The target is heat shock 70 kDa protein 7 from Hyalella azteca, in a sequence that may cover just one domain: MASMNLAPPPEGGGRPRPAAIGIDFGTSKCCVAAVHDGRVDVLENELGQRTTPSCVAFNSQQRLVGSDALDQAVVNCANTVHAVKSFLGRTYNEVKDMSSLCRIQQTYIDSKFEYVVQYKNQIRWLRPEQVAAMLLGKMKDIAESSLGCPVDRAVISVPASFGNAQRLAVKYAAQVAGLEVLELINETTAAGVAFADNRTVKTPCGYRGGGFRGG

We start from this 72-residue minibinder: MDAEDIIWFLFEERGRENVSIEDVRKAFKYFLNLSKEDEDKLFSEFSDEDLRSMSTDELVEKFEKVLKEIKK

Backbone model:
């Protein structure tokens, strides 16, 4: 939006720094939160929902991300990518037995793989990192719409089991989406309190008991 | 994953005017696993001005030409 006249950045570098956002990059759903004055707010997407499906789809007209992608997945299963988190930073041999209705193709030179999709009547090959970037970009857009200001810094939760290859893949995906990753934090240590303590944001999704633990 | 795929994706996702040569360098480093020497040689041939002034086809062709020379 070139002419949007939000409160302009203060001239001399005193621009209000957007709160660091927290992204829960889940296998089935993503969630984003921001910090305002010491509070952590889970942000709603354009549908008023606090979570967004981790789903990207391609058709002859456009690319769909989130709920719109999930809504058409049954009739377009070959070009709908689910659960990209499970595929990030992995070799073909690590994923070849995993379920995926979207075709994957081995790239022998580097032991990696690519999704094969039909997009705008052309075949496109996409690495998992590229699909993840589309999801992280959606989460960034949700945050920017909710906050009314640019957002460029994030803390992202990842499984403790993620190794170096998976963590590098998440960092690259975030960078493509226009996000500087301040920290990757383990999901098991990212219970809302620990996440908020480190970056003044809470884990965006997860258990939200009203002060109780049910189990 | 080749030079054309990498450049196409960056332009598609970010918008061409928002892509810097440093963005392209990072993508090539990540996806093509170039040695530091090869990376430096490749990107000594390009600038942000090339991204703005060349057509996408011309840009891809230039990257592919230099990559071919480096691999020889």
């Amino acid at each position: 939006m070139a002419s949007m006249n939000l409160a302009p950045p203060p001239e001399g570098g005193g621009r209000p720094r957007p709160a660091a956002i927290g992204i829960d990059f889940g296998t089935s759903k993503c969630c984003v939160a921001a910090v305002h004055d010491g509070r952590v707010d889970v942000l709603e997407n354009e549908l008023g929902q606090r979570t967004t499906p981790s789903c990207v789809a391609f058709n002859s007209q456009q690319r769909l991300v989130g709920s719109d992608a999930l809504d058409q997945a049954v009739v377009n299963c070959a070009n709908t990518v689910h659960a990209v988190k499970s595929f990030l930073g992995r070799t073909y041999n690590e994923v070849k037995d995993m379920s995926s209705l979207c075709r994957i193709q081995q790239t022998y030179i580097d032991s990696k793989f690519e999704y094969v999709v039909q997009y705008k009547n052309q075949i496109r090959w996409l690495r998992p990192e590229q699909v993840a970037a589309m999801l992280l970009g959606k989460m960034k857009d949700i945050a920017e719409s909710s906050l009314g200001c640019p957002v460029d810094r994030a803390v992202i939760s990842v499984p403790a089991s993620f190794g170096n290859a998976q963590r590098l893949a998440v960092k690259y995906a975030a960078q493509v989406a226009g996000l500087e990753v301040l920290e990757l934090i383990n999901e098991t240590t990212a219970a809302g309190v620990a996440f908020a303590d480190n970056r003044t944001v809470k884990t965006p999704c997860g258990y939200r008991g009203g002060g109780f633990r049910g189990g | 994953m080749d030079a054309e795929d990498i450049i196409w994706f960056l332009f598609e996702e970010r918008g061409r005017e928002n892509v810097s040569i440093e963005d392209v360098r990072k993508a090539f480093k990540y996806f093509l696993n170039l040695s530091k020497e090869d990376e430096d040689k490749l990107f000594s041939e390009f600038s942000d001005e090339d991204l703005r002034s060349m057509s996408t086809d011309e840009l891809v062709e230039k990257f592919e030409k230099v990559l071919k020379e480096i691999k020889k």

Every structure and every verdict on binding here comes from prediction, not measurement.

Trial 1 changes the binder's aspartate 5 to asparagine, and the calculation favors it. In the first helix, Asp5 only grazes the target's Trp125 and Gln130, whereas Asn5 hydrogen-bonds to Gln130 and to the backbone of Trp125. An amide can donate hydrogen bonds, which a charged carboxylate cannot, and that probably helps seat the helix. The binder's Trp8, Phe9 and Leu10 also gain packing against the target's Leu126, Ala133 and Val176, respectively. We keep Asn5.

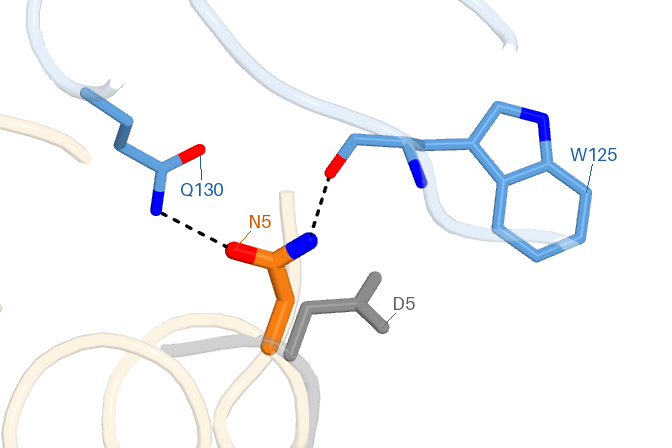
Aspartate 5 to asparagine, with the old side chain gray, the new one orange, and the target's Trp125 and Gln130 blue. Dashes in these pictures mark polar contacts in a single prediction; the text goes by what most predictions agree on, which may be fewer bonds.

Trial 2 combines glutamate 13 to leucine, lysine 26 to leucine and alanine 27 to serine. Predicted binding is stronger. Position 13 gives up a salt bridge to the target's Arg63, but leucine adds Ala133 to its contacts with Met134 and Val176, a nonpolar patch that should suit it. The binder's Glu12 takes over the salt bridge, and its Arg14 gains a hydrogen bond to the backbone of Val176.

On the second helix, Leu26 rests against the target's Tyr172 and Gln175, which lysine hardly reached, and Ser27 adds a hydrogen bond to Tyr172. We cannot credit any one swap, and all three join the best design so far.

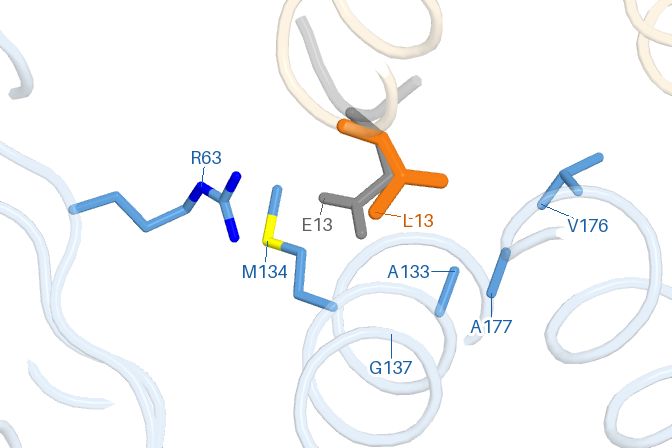
Glutamate 13 to leucine, among the target's Arg63, Ala133, Met134 and Val176.

Trial 3 takes aspartate 23 to glutamine, aspartate 48 to glutamine and isoleucine 70 to valine. Predicted binding is about the same. Positions 48 and 70 have no lasting contact with the target. Gln23 lies against the target's Val176 and hydrogen-bonds to its backbone, where aspartate only brushed by. Meanwhile, the binder's Arg14 moves its hydrogen bond from that backbone to the backbone of Ala177, and comes near the like charge of the target's Lys140. Gain and cost may cancel. We keep none of these swaps.

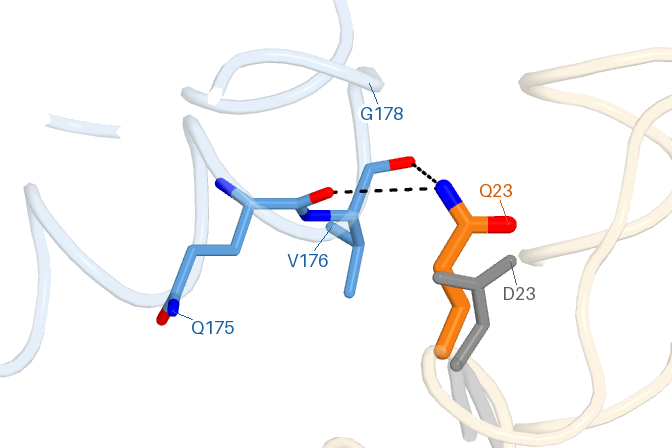
Aspartate 23 to glutamine, beside the target's Gln175, Val176 and Gly178.

Trial 4 is aspartate 23 to glutamine alone, and the calculation is indifferent. Gln23 again bonds to the target's backbone at Val176, and the binder's Arg14 shifts as before. A new hydrogen bond seems to be worth little when it displaces an existing one. Asp23 stays.

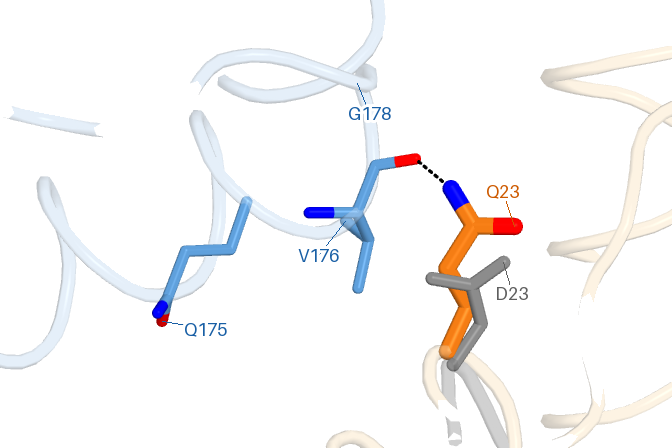
The single swap of aspartate 23 to glutamine, with the target's Gln175, Val176 and Gly178.

In trial 5, glutamate 45 to tyrosine leaves predicted binding essentially unchanged. Neither residue at this third-helix position holds a contact with the target, so the ring apparently has nothing to work with. We set it aside.

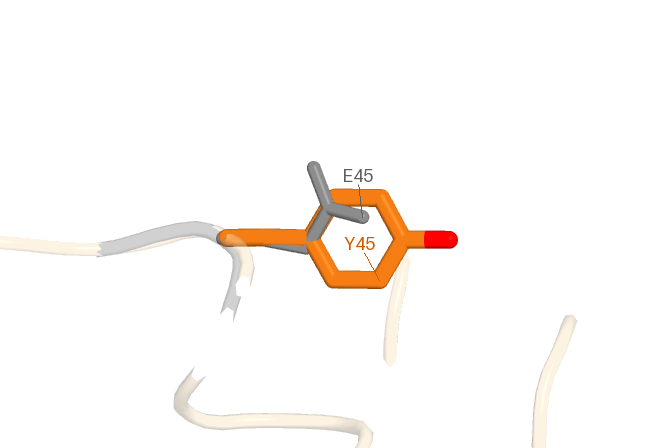
Glutamate 45 to tyrosine, with no target residue near enough to draw.

Trial 6, lysine 41 to arginine, is computed to be neutral. It preserves a positive charge on the third helix, and neither side chain engages the target. Lys41 remains.

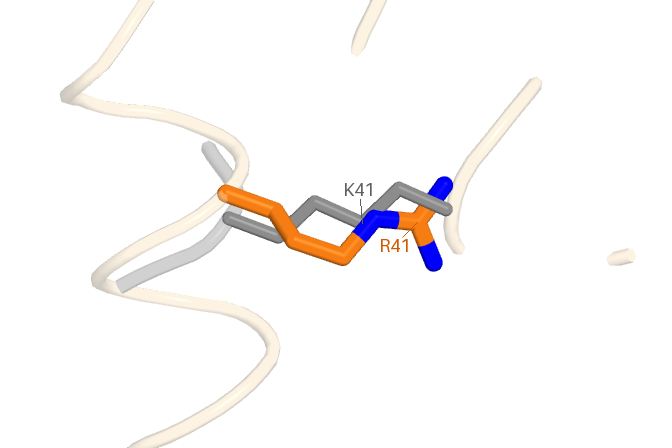
Lysine 41 to arginine, with the target too distant to appear.

Trial 7 changes aspartate 38 to glutamate, and the calculation shows no real preference. This third-helix acid grows by a carbon but still finds no partner on the target, so the best design so far stands.

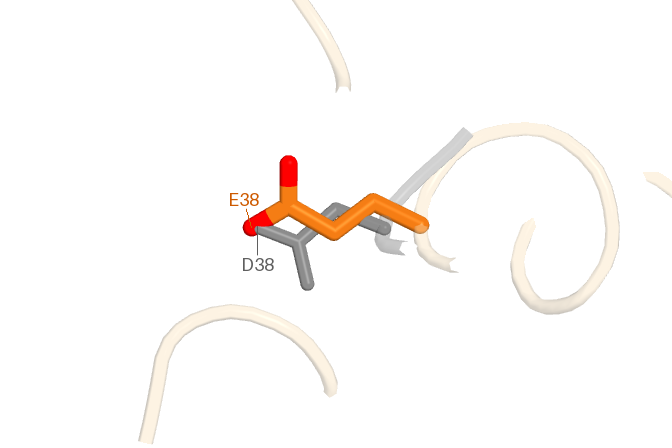
Aspartate 38 to glutamate, without any target residue close by.

Trial 8 brings alanine 3 to proline, glutamate 17 to glycine and threonine 56 to glutamate. Predicted binding holds level. These positions lie in the first helix, a loop and the fifth helix. Proline and glycine can alter backbone flexibility, but none of the positions has a stable target contact before or after, and we drop the swaps.

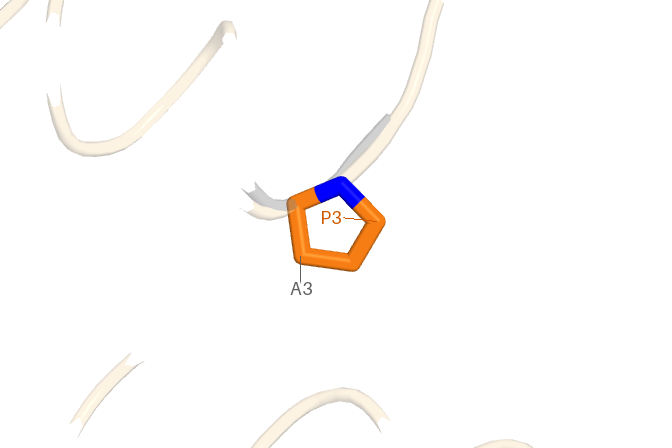
Alanine 3 to proline, with no target residue in drawing range.

Trial 9 changes phenylalanine 31 to arginine, and predicted binding is far weaker. From the second helix, the phenylalanine ring nestles against the target's Arg127, Gln130 and Tyr172. Arginine holds none of these contacts, and the binder shifts on the target, losing some packing at its own Met1, Phe9 and Tyr30. The ring is probably an anchor, poorly replaced by a flexible positive side chain that Arg127 may also repel. We retain Phe31.

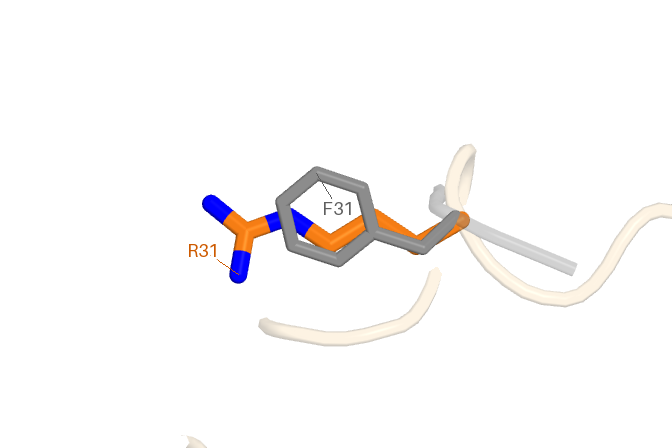
Phenylalanine 31 to arginine, with the old binder overlaid on the new pose and no target residue close enough to show.

Trial 10, serine 27 to threonine, makes little difference to the calculation. Threonine also has a hydroxyl, and it preserves both the hydrogen bond and the packing with the target's Tyr172. The extra methyl seems tolerated, although the binder's Tyr30 loses touch with the target's Leu168. We stay with serine.

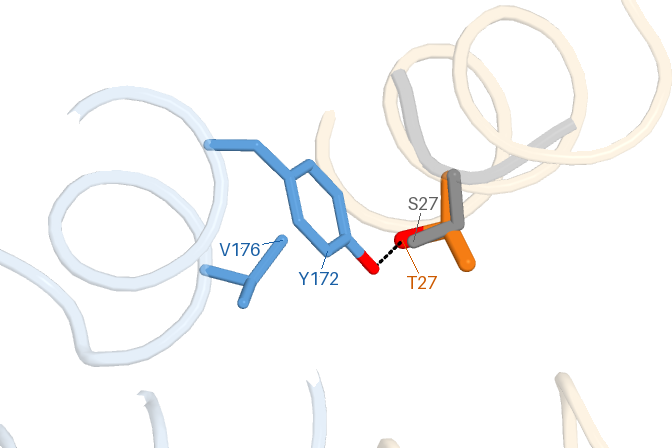
Serine 27 to threonine, next to the target's Tyr172 and Val176.

Trial 11 joins tryptophan 8 to tyrosine, leucine 13 to valine and tyrosine 30 to asparagine. The set is disfavored by the calculation. Tyr8 keeps the target's Tyr119 and Arg124 but misses Leu126. Val13 touches Val176 and Ala177, leaving Ala133 and Met134 behind. Asn30 retains only Tyr172, giving up the hydrogen bond to Glu129 and the packing against Glu129, Leu168 and Ala169. Each replacement is smaller, so thinner coverage of the target's nonpolar surface is a plausible cause, though we cannot divide the blame. None is kept.

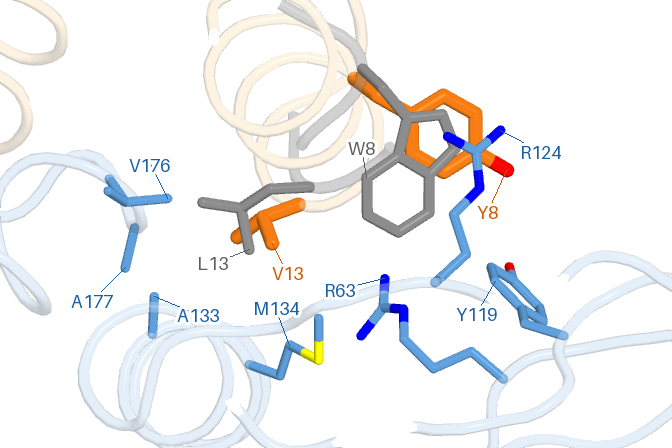
Leucine 13 to valine and tryptophan 8 to tyrosine, with target residues including Tyr119, Arg124, Ala133, Met134 and Val176.

Trial 12 takes leucine 26 to valine, with much the same predicted binding. Valine still lies against the target's Tyr172 and Gln175, which suggests that a smaller nonpolar side chain is enough here. Leu26 carries on.

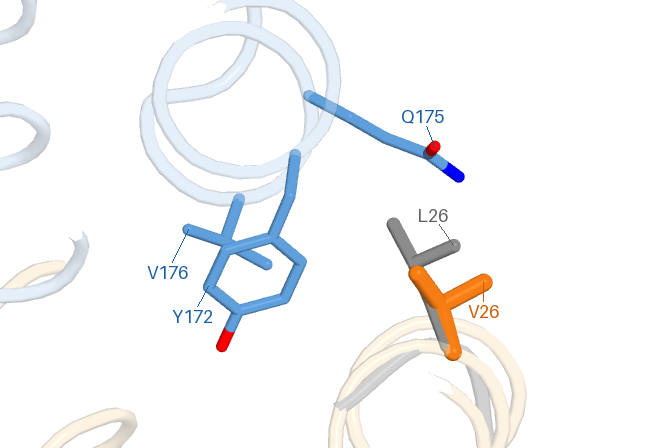
Leucine 26 to valine, alongside the target's Tyr172, Gln175 and Val176.

Trial 13, serine 27 to lysine, is computed to be highly unfavorable. Lysine still touches the target's Tyr172 but loses the hydrogen bond. The binder's Leu10 also comes away from the target's Val176, and its Tyr30 from Ala169. The earlier alanine lacked that hydrogen bond too, so the larger problem may be a long, charged chain in a space suited to alanine, serine or threonine. Ser27 stays.

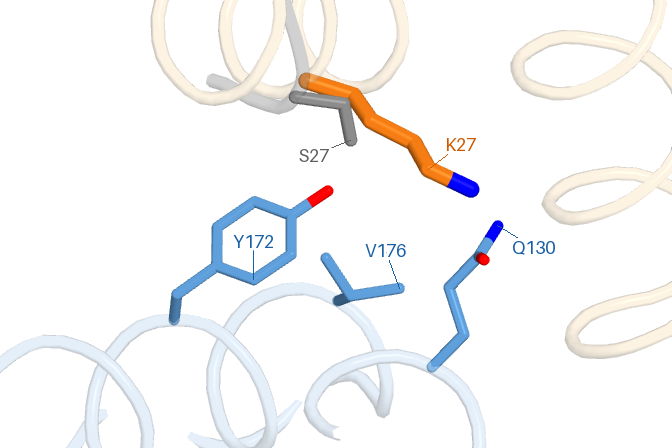
Serine 27 to lysine, among the target's Gln130, Tyr172 and Val176.

Trial 14 changes phenylalanine 9 to leucine, glutamate 12 to glutamine and arginine 14 to valine. The calculation strongly disfavors the combination. Phe9 spans the target's Gln130, Ala133, Met134 and Val176, while leucine reaches only Leu126 and Gln130. Uncharged Gln12 loses the salt bridge to Arg63 and the hydrogen bonds to Arg63 and Tyr119. Val14 cannot supply arginine's hydrogen bond to the Val176 backbone. The first helix thus sheds both packing and polar contacts, and any of these losses could matter. We discard the set.

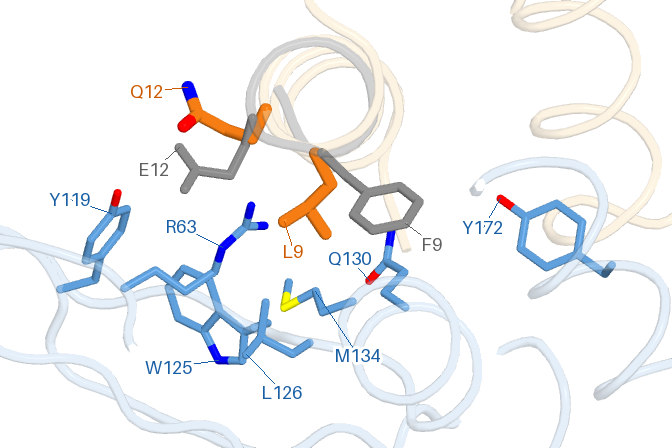
Phenylalanine 9 to leucine and glutamate 12 to glutamine, with target residues including Arg63, Tyr119, Leu126, Gln130 and Met134.

Trial 15 combines alanine 3 to proline, arginine 16 to lysine and serine 47 to threonine, and is computed to be roughly neutral. Position 3 in the first helix and the loop positions 16 and 47 form no persistent target contacts in either version. The best design so far is unchanged.

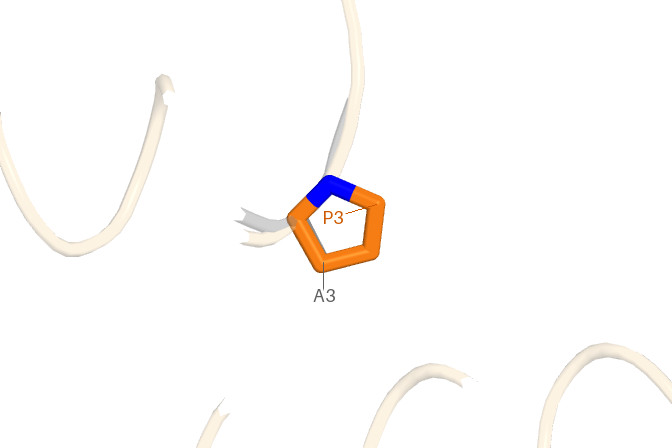
Alanine 3 to proline, with no neighboring target residue to display.

Trial 16 takes glutamate 22 to lysine, leucine 26 to lysine and tyrosine 30 to proline. Predicted binding is weaker. Position 22 stays out of contact, Lys26 keeps the target's Gln175 but loses Tyr172, and Pro30 touches only Tyr172. The binder's Ser27 now bonds to Tyr172 through its backbone instead of its side chain, and its Phe31 parts from the target's Gln130. Proline may distort the second helix as well as removing a ring, but the trial does not isolate that effect. We keep none of these.

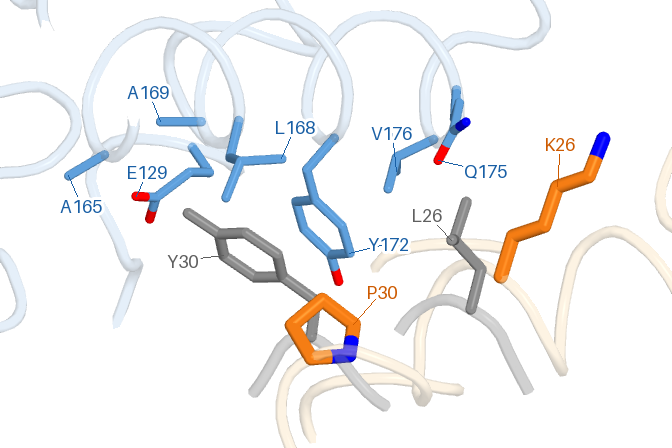
Tyrosine 30 to proline and leucine 26 to lysine, with target residues including Glu129, Leu168, Ala169, Tyr172 and Gln175.

Trial 17 brings asparagine 5 to serine, leucine 13 to glutamate and leucine 26 to lysine. Together they are computed to be unfavorable. The shorter Ser5 loses the hydrogen bonds to the target's Trp125 and Gln130, and Lys26 merely skims Tyr172 and Gln175. Glu13 reclaims the target's Arg63, while the binder's Glu12 and Arg14 lose the bonds they gained in trial 2. This suggests that the neighboring glutamates compete for one arginine, though the other swaps may contribute to the outcome. The set is dropped.

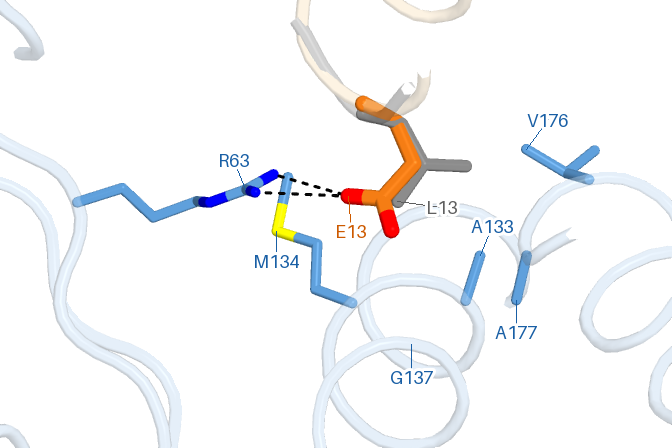
Leucine 13 to glutamate, facing the target's Arg63, Ala133, Met134 and Val176.

The best design overall is the one from trial 2, carrying Asn5, Leu13, Leu26 and Ser27. Its modelled interface is confident, and its predicted binding is far stronger than that of the starting design. Here is its sequence: MDAENIIWFLFELRGRENVSIEDVRLSFKYFLNLSKEDEDKLFSEFSDEDLRSMSTDELVEKFEKVLKEIKK

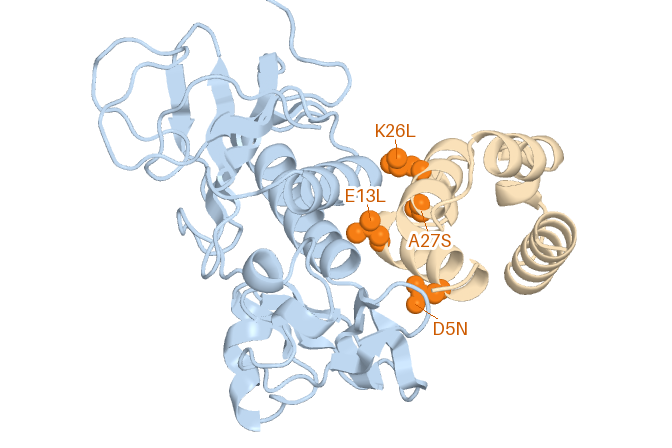
The whole final complex, with the target pale blue, the binder pale orange, and the side chains that differ from the start as orange spheres.

So what does this target want? The predictions favor nonpolar packing from the binder's first two helices, supported by well-placed polar groups. On the first helix, that means a large ring at position 8 against the target's Tyr119, Arg124 and Leu126, with phenylalanine at 9 and leucine at 13 covering Ala133, Met134 and Val176. Around them go an amide at 5 for Trp125 and Gln130, an acid at 12 for Arg63 and Tyr119, and arginine at 14 for the Val176 backbone. Of these choices, only Asn5 is tested alone.

On the second helix, the predictions favor surrounding the target's Tyr172 with leucine or valine at 26, serine or threonine at 27, phenylalanine at 31, and a tyrosine at 30 that also reaches Glu129. They argue most clearly against long, positive side chains at 27 and 31. From combined swaps, they also caution against shrinking the interface rings, removing the polar contacts at 12 and 14, or restoring charge at 13 and 26. The swaps tried away from the interface bring no predicted gain.